Minibinder mutations against a bacterial polymerase nucleotidyl transferase domain-containing protein

The target was a bacterial polymerase nucleotidyl transferase domain-containing protein, or possibly one domain of it.

Target sequence: MGRKRNLREVNDFLTDKENLALEELVRKIKGLFGTRVRRLVLYGSKVRGDFDEESDIDILVVLDKISDTERKEIWNFADDMILKHGILISPRVIDTEEMATKRRYGILFYREIEKNGMRL

Starting minibinder sequence: PSPLARALEQVLADYQSDDPAARQRALDTLRRLQARYGVNVPLSDDPIIRRMQAMRAIQLLVRVDRRLQQ

Co-folded model of the target and the binder:
């Protein structure tokens, strides 16, 4: 039985601790930035079925506008999950202008996210 | 918490500091912890690559600490 409680479905490629850490990080990001959060997407090997037991949890964070200080805050929230849960999450943080540019040019990374990504 | 858990809390706090001396202490401590506990993540001279390597090393040391608690 792969289902957790009645809260929400979890990705079958993530362990319970991985899902817990990811949910906590997502709550912190949404709590801090509110409606500025335009996208949160799980991508990479954890969505496709990972071959490597040491693979990170990769997420894309798209905000309306972002400063270097705010990028560091998101990185630090993710790094805190290492001590709290033993889970390494690797956020990639961009703003909406950068995302629009990458979509316009058909960048392969963005195509992977559209094909395989899971919205958080 | 265990002595290793306390050391790792301090390493991460120092690494997140705006003070370059604190960040260097964190890296020095992380190298010693890796040697003591048999963890072998390289720490690059490139600070962007080194950050990811440091977080991986901390993660592996957390796993070591948890096994020692069993």

Every structure and binding outcome below was predicted from a model of the interface, not measured.

1. In comparison to the starting design, the binder carrying Q to E at position 59 showed essentially no change in predicted affinity. On binder helix 3, Q59 had rested against target I82 and L88 and hydrogen bonded to the backbone of target G86. Glutamate, nearly identical in shape, kept both nonpolar contacts but lost the hydrogen bond, which suggested that the packing mattered more than the bond. The starting design remained the incumbent.

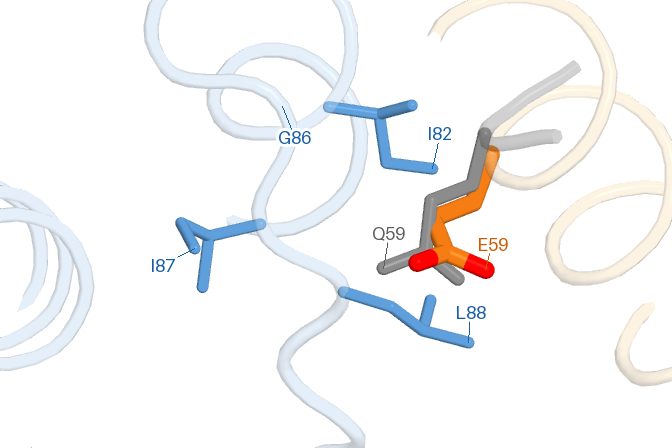
Q to E at position 59, with the old side chain in gray, the new one in orange, and target I82, G86, I87 and L88 in blue. The close-ups each come from a single predicted structure, whose polar contacts are dashed; the text follows the consensus of the predictions, so the two can differ.

2. M to H at position 55 was a large loss for predicted binding. M55, on binder helix 3, had lain against D79 and I82 of a target helix, and with histidine there the binder could not be placed reliably on the target. A rigid, polar ring was probably a poor substitute for a flexible, nonpolar chain that could mold itself to I82. The incumbent kept M55.

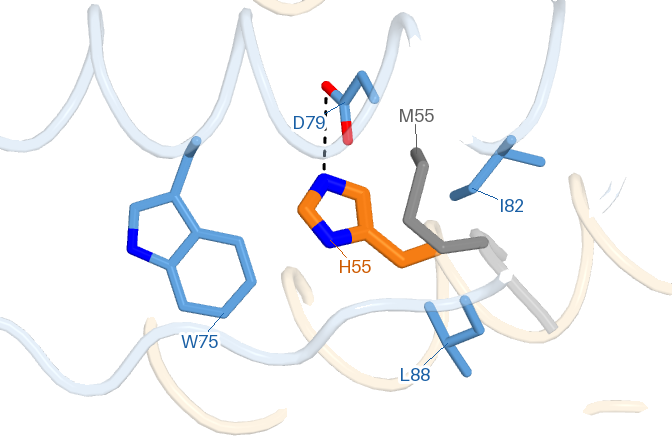
M to H at position 55, shown with target W75, D79, I82 and L88.

3. With R to F at position 56 applied, binding was predicted to be greatly reduced. R56, on binder helix 3, had hydrogen bonded to the backbone of E54 in a target loop while leaning on that residue and on target L88. The mutant had no dependable binding arrangement. Phenylalanine could supply neither the hydrogen bond nor a positive charge beside this acidic loop, which may explain the loss. The mutation was dropped.

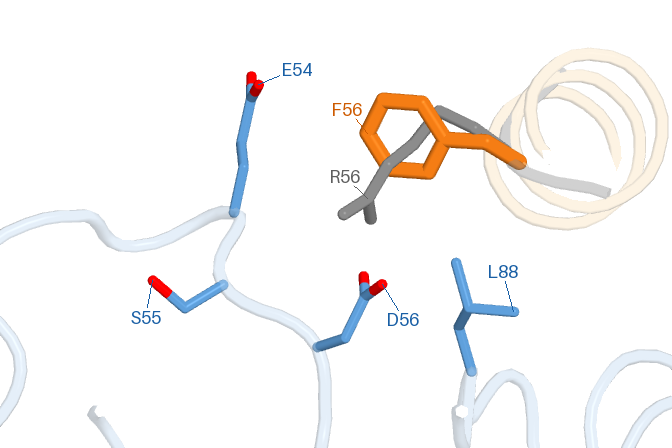
R to F at position 56, overlaid on the incumbent's pose, with target E54, S55, D56 and L88.

4. For R to L at position 51, the computed binding verdict was strongly unfavorable. R51, on binder helix 3, had formed a salt bridge with target D79 and lain against the ring of target W75. With leucine, the position of the binder became uncertain. A shorter, uncharged side chain could not pair with D79 and may also have fallen short of W75, so arginine seemed to be doing two jobs at once. The incumbent retained it.

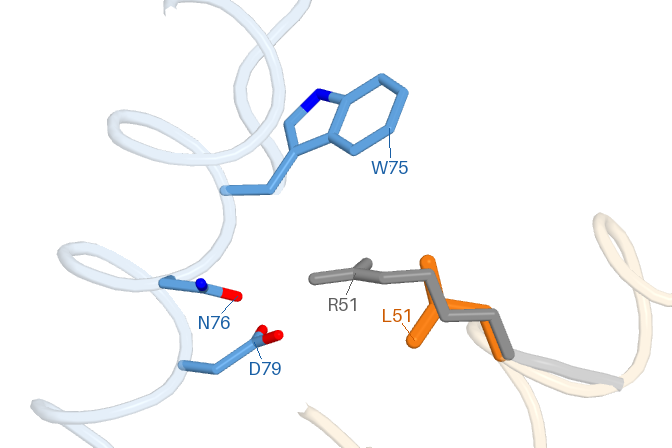
R to L at position 51, overlaid on the incumbent's pose, with target W75, N76 and D79.

5. Compared with the incumbent, the binder carrying R to L at position 66 showed about the same predicted affinity. R66, on binder helix 3, had hydrogen bonded to the backbone of target H85, but had also sat near another positive charge, target K17. Leucine only grazed K17, while binder I58 gained a contact with target I82. Relief of the repulsion and the extra packing may have offset the missing hydrogen bond. The mutation was not carried forward.

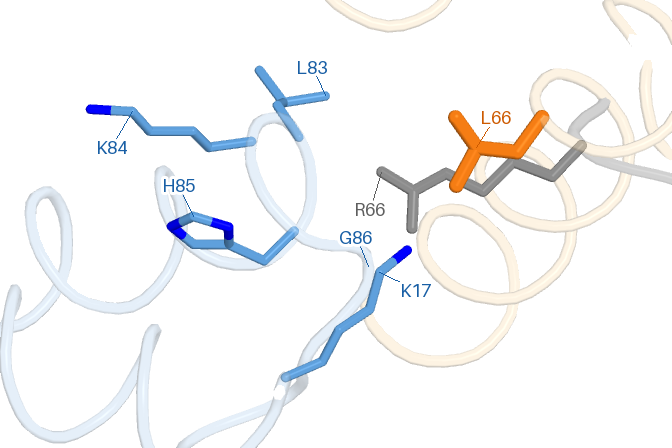
R to L at position 66, shown with target K17, L83, K84, H85 and G86.

6. R to W at position 56 was a loss for predicted binding. Tryptophan made no lasting contact with the target, so this helix 3 position gave up its hydrogen bond to the target E54 backbone and its packing against E54 and L88. The loss was smaller than with phenylalanine, a difference the contacts did not explain. Both results suggested that aromatic bulk could not replace the reach and charged, hydrogen-bonding tip of arginine. R56 stayed.

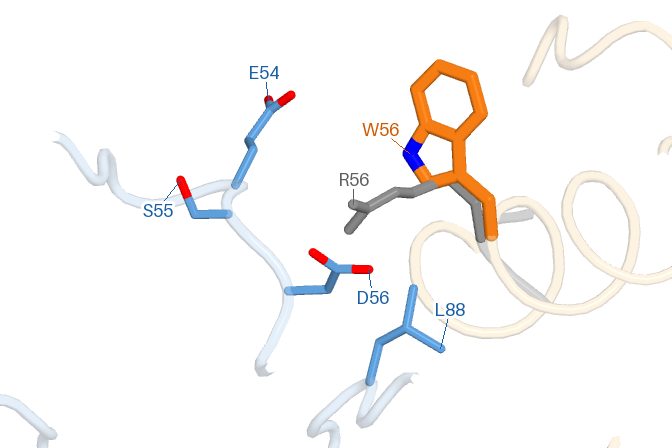
R to W at position 56, shown with target E54, S55, D56 and L88.

7. With L to Y at position 8 applied, modeled binding was sharply reduced. L8, on binder helix 1, had only brushed target L83, yet the tyrosine mutant yielded no convincing complex. So slight a contact did not account for the result. One possibility was that the larger ring and its hydroxyl disturbed the packing of the binder's own helices. The incumbent was unchanged.

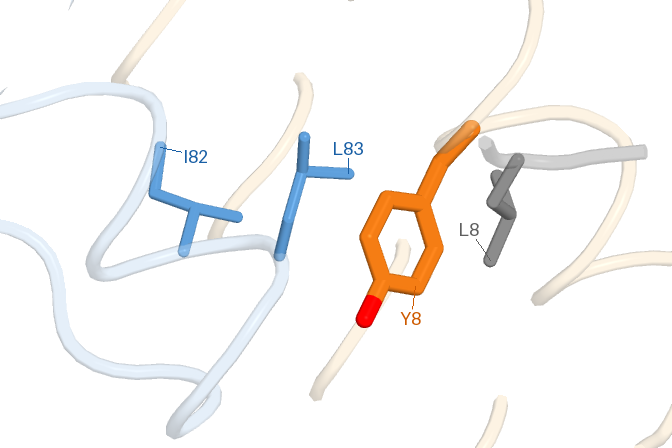
L to Y at position 8, shown with target I82 and L83.

8. For L to F at position 12, the predicted binding verdict was strongly unfavorable. L12, on binder helix 1, had fitted against target D79 and L83, one helical turn apart. With phenylalanine, the model could not settle on a placement for the binder. Since both side chains were hydrophobic, the likelier problem was size or shape, with too little room for a flat ring. Leucine was kept.

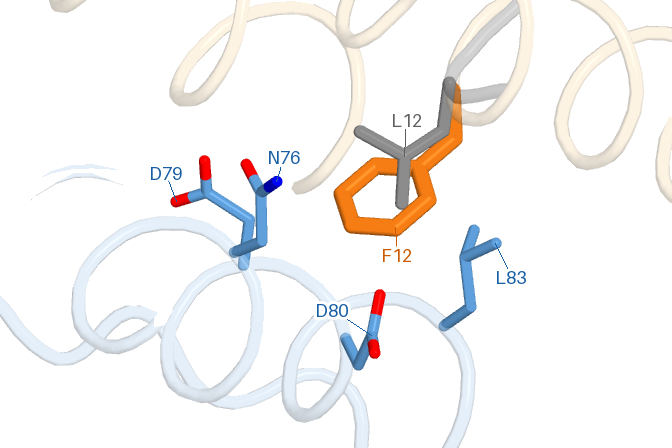
L to F at position 12, overlaid on the incumbent's pose, with target N76, D79, D80 and L83.

9. In comparison to the incumbent, the binder carrying M to N at position 55 showed a large loss of predicted affinity. Methionine had covered target D79 and I82, whereas asparagine left no trustworthy interface to inspect. A small polar side chain had now fared as poorly as a polar ring, pointing to a need for methionine's length and nonpolar surface more than to simple crowding. The mutation was discarded.

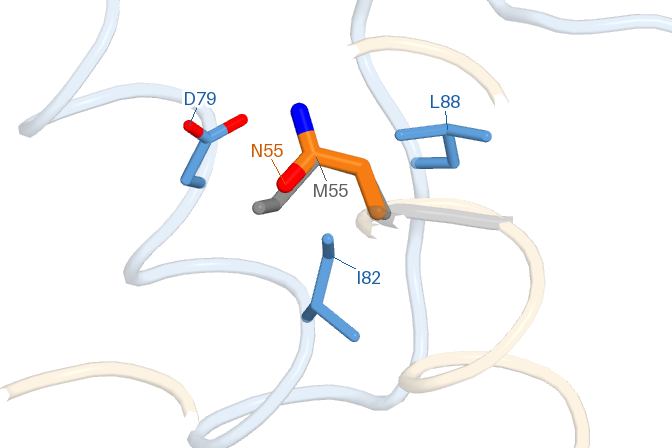
M to N at position 55, overlaid on the incumbent's pose, with target D79, I82 and L88.

10. I to N at position 58 was a large loss for modeled binding. I58, on binder helix 3, had made only glancing contact with target I82 and L83, and the mutant had no well-defined position on the target. Those light contacts alone did not explain the drop. Asparagine may have been costly to bury beside two nonpolar target residues, or may have weakened the binder helix, being a poor helix former. The incumbent kept I58.

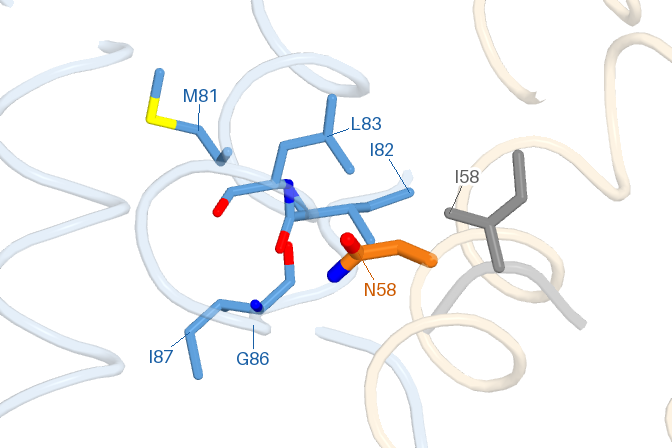
I to N at position 58, overlaid on the incumbent's pose, with target M81, I82, L83, G86 and I87.

11. With A to F at position 5 applied, binding was predicted to be greatly enhanced. A5, early in binder helix 1, had made no consistent contact with the target. Phenylalanine reached target L83, which binder E9 and L12 already touched. The ring probably filled open space and buried more of that leucine, without sacrificing an existing interaction. This mutant became the incumbent.

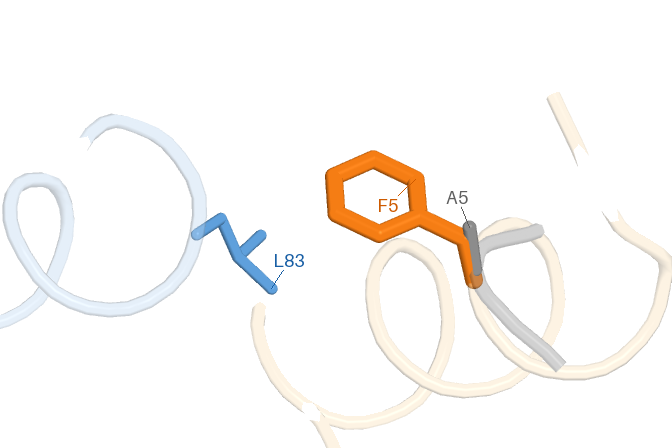
A to F at position 5, shown with target L83.

12. For F to I at position 5, the computed binding verdict against the new incumbent was unfavorable. Isoleucine lost the packing against target L83 and, like the original alanine, found no stable partner on the target. Hydrophobic character alone therefore seemed insufficient, and the position apparently needed the longer reach or broader face of the ring. F5 was carried forward.

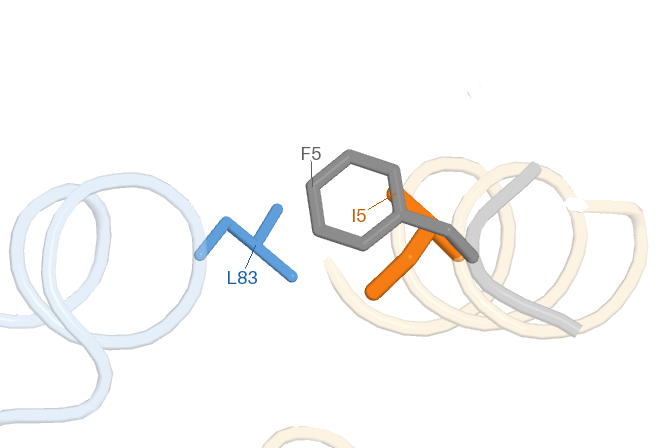
F to I at position 5, shown with target L83.

13. Relative to the incumbent, the binder carrying R to N at position 63 showed little change in predicted affinity. R63, on binder helix 3, had just skimmed target E53, and asparagine made a similarly faint contact with target G86. Elsewhere, binder R66 gained packing against target H85, while binder E9 lost its packing against target L83. These small exchanges appeared to cancel, and the incumbent kept R63.

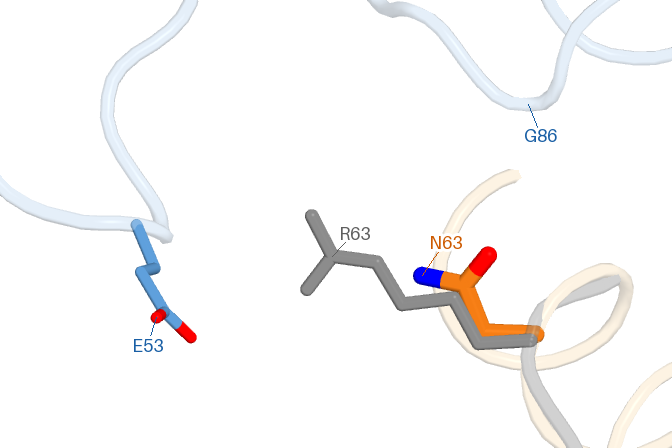
R to N at position 63, shown with target E53 and G86.

14. L to Y at position 12 was a large loss for predicted binding. Where leucine had nestled against target D79 and L83, tyrosine left the binder without a reliable placement, even with F5 present. This echoed the phenylalanine result at position 12 and strengthened the inference that the space suited leucine but not an aromatic ring, with or without a hydroxyl. The mutation was dropped.

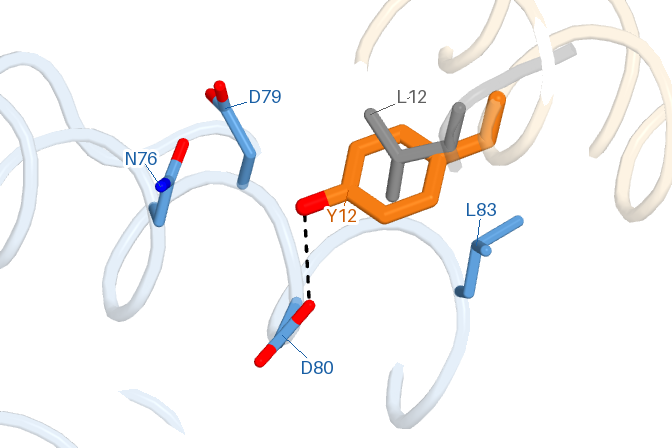
L to Y at position 12, shown with target N76, D79, D80 and L83.

15. With Q to F at position 59 applied, modeled binding was enhanced. Glutamine had touched target I82 and L88 and hydrogen bonded to the G86 backbone. Phenylalanine gave up that bond and the I82 contact, and instead lay against target E54, G86, I87 and L88. Further along helix 3, binder L60 came against target E54, and binder R63 gained both packing and a salt bridge with target E53. The ring probably fitted between the two target loops more fully than glutamine, although the neighbors' new contacts may have shared in the gain. This mutant, carrying F5 and F59, became the incumbent.

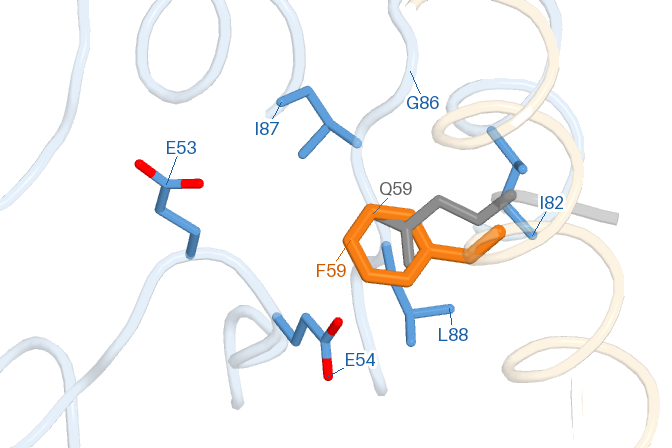
Q to F at position 59, shown with target E53, E54, I82, G86, I87 and L88.

16. For Q to R at position 16, the predicted binding verdict was neutral. Q16, on binder helix 1, had rested on target N76 and hydrogen bonded to its backbone and to target D80. Arginine preserved the N76 contacts and formed a salt bridge with D80, and binder R23 no longer sat close to the similarly charged target K72. The contacts did not explain why this brought no gain, though an exposed salt bridge may have been worth little more than the hydrogen bond it replaced. The incumbent kept Q16.

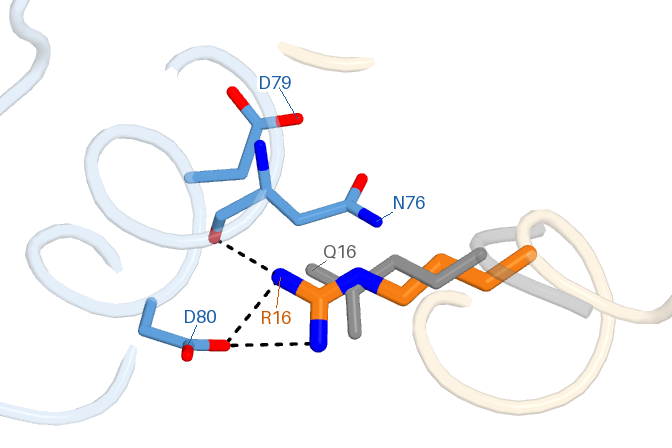
Q to R at position 16, shown with target N76, D79 and D80.

The best design overall carried A to F at position 5 and Q to F at position 59. Its interface was modeled with confidence, and its predicted binding was far better than that of the starting design.

Final minibinder sequence: PSPLFRALEQVLADYQSDDPAARQRALDTLRRLQARYGVNVPLSDDPIIRRMQAMRAIFLLVRVDRRLQQ

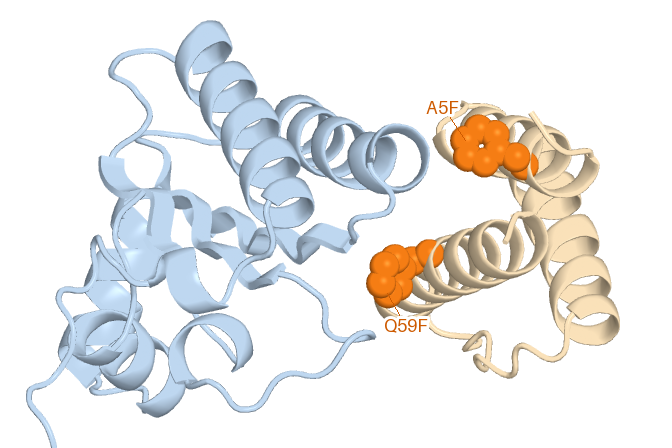
The whole final complex, with the target in pale blue, the binder in pale orange, and the mutated binder side chains F5 and F59 as orange spheres.

The predictions favored a binder that covered the target's nonpolar residues I82, L83, I87 and L88 with side chains matched to the space available. Phenylalanine suited binder position 5, where it reached target L83, and position 59, where it lay against the target loops and L88. Leucine was preferred at position 12 and methionine at position 55. Around this patch, the predictions favored arginine at position 51, facing target W75 and D79, and at position 56, facing the target E54 backbone. Position 16 accepted either glutamine or arginine against target N76 and D80. Salt bridges from binder D18 to target K72 and from binder R63 to target E53 also appeared in the final model, though neither was tested in isolation.

The predictions disfavored aromatic rings at binder positions 8, 12 and 56, polar replacements at 55 and 58, leucine at 51, and the shorter alanine or isoleucine at 5. Binder L8 and I58 were worth keeping even though they hardly met the target. Both predicted gains came from placing a ring where it could add packing while the existing nonpolar side chains and key arginines stayed in place.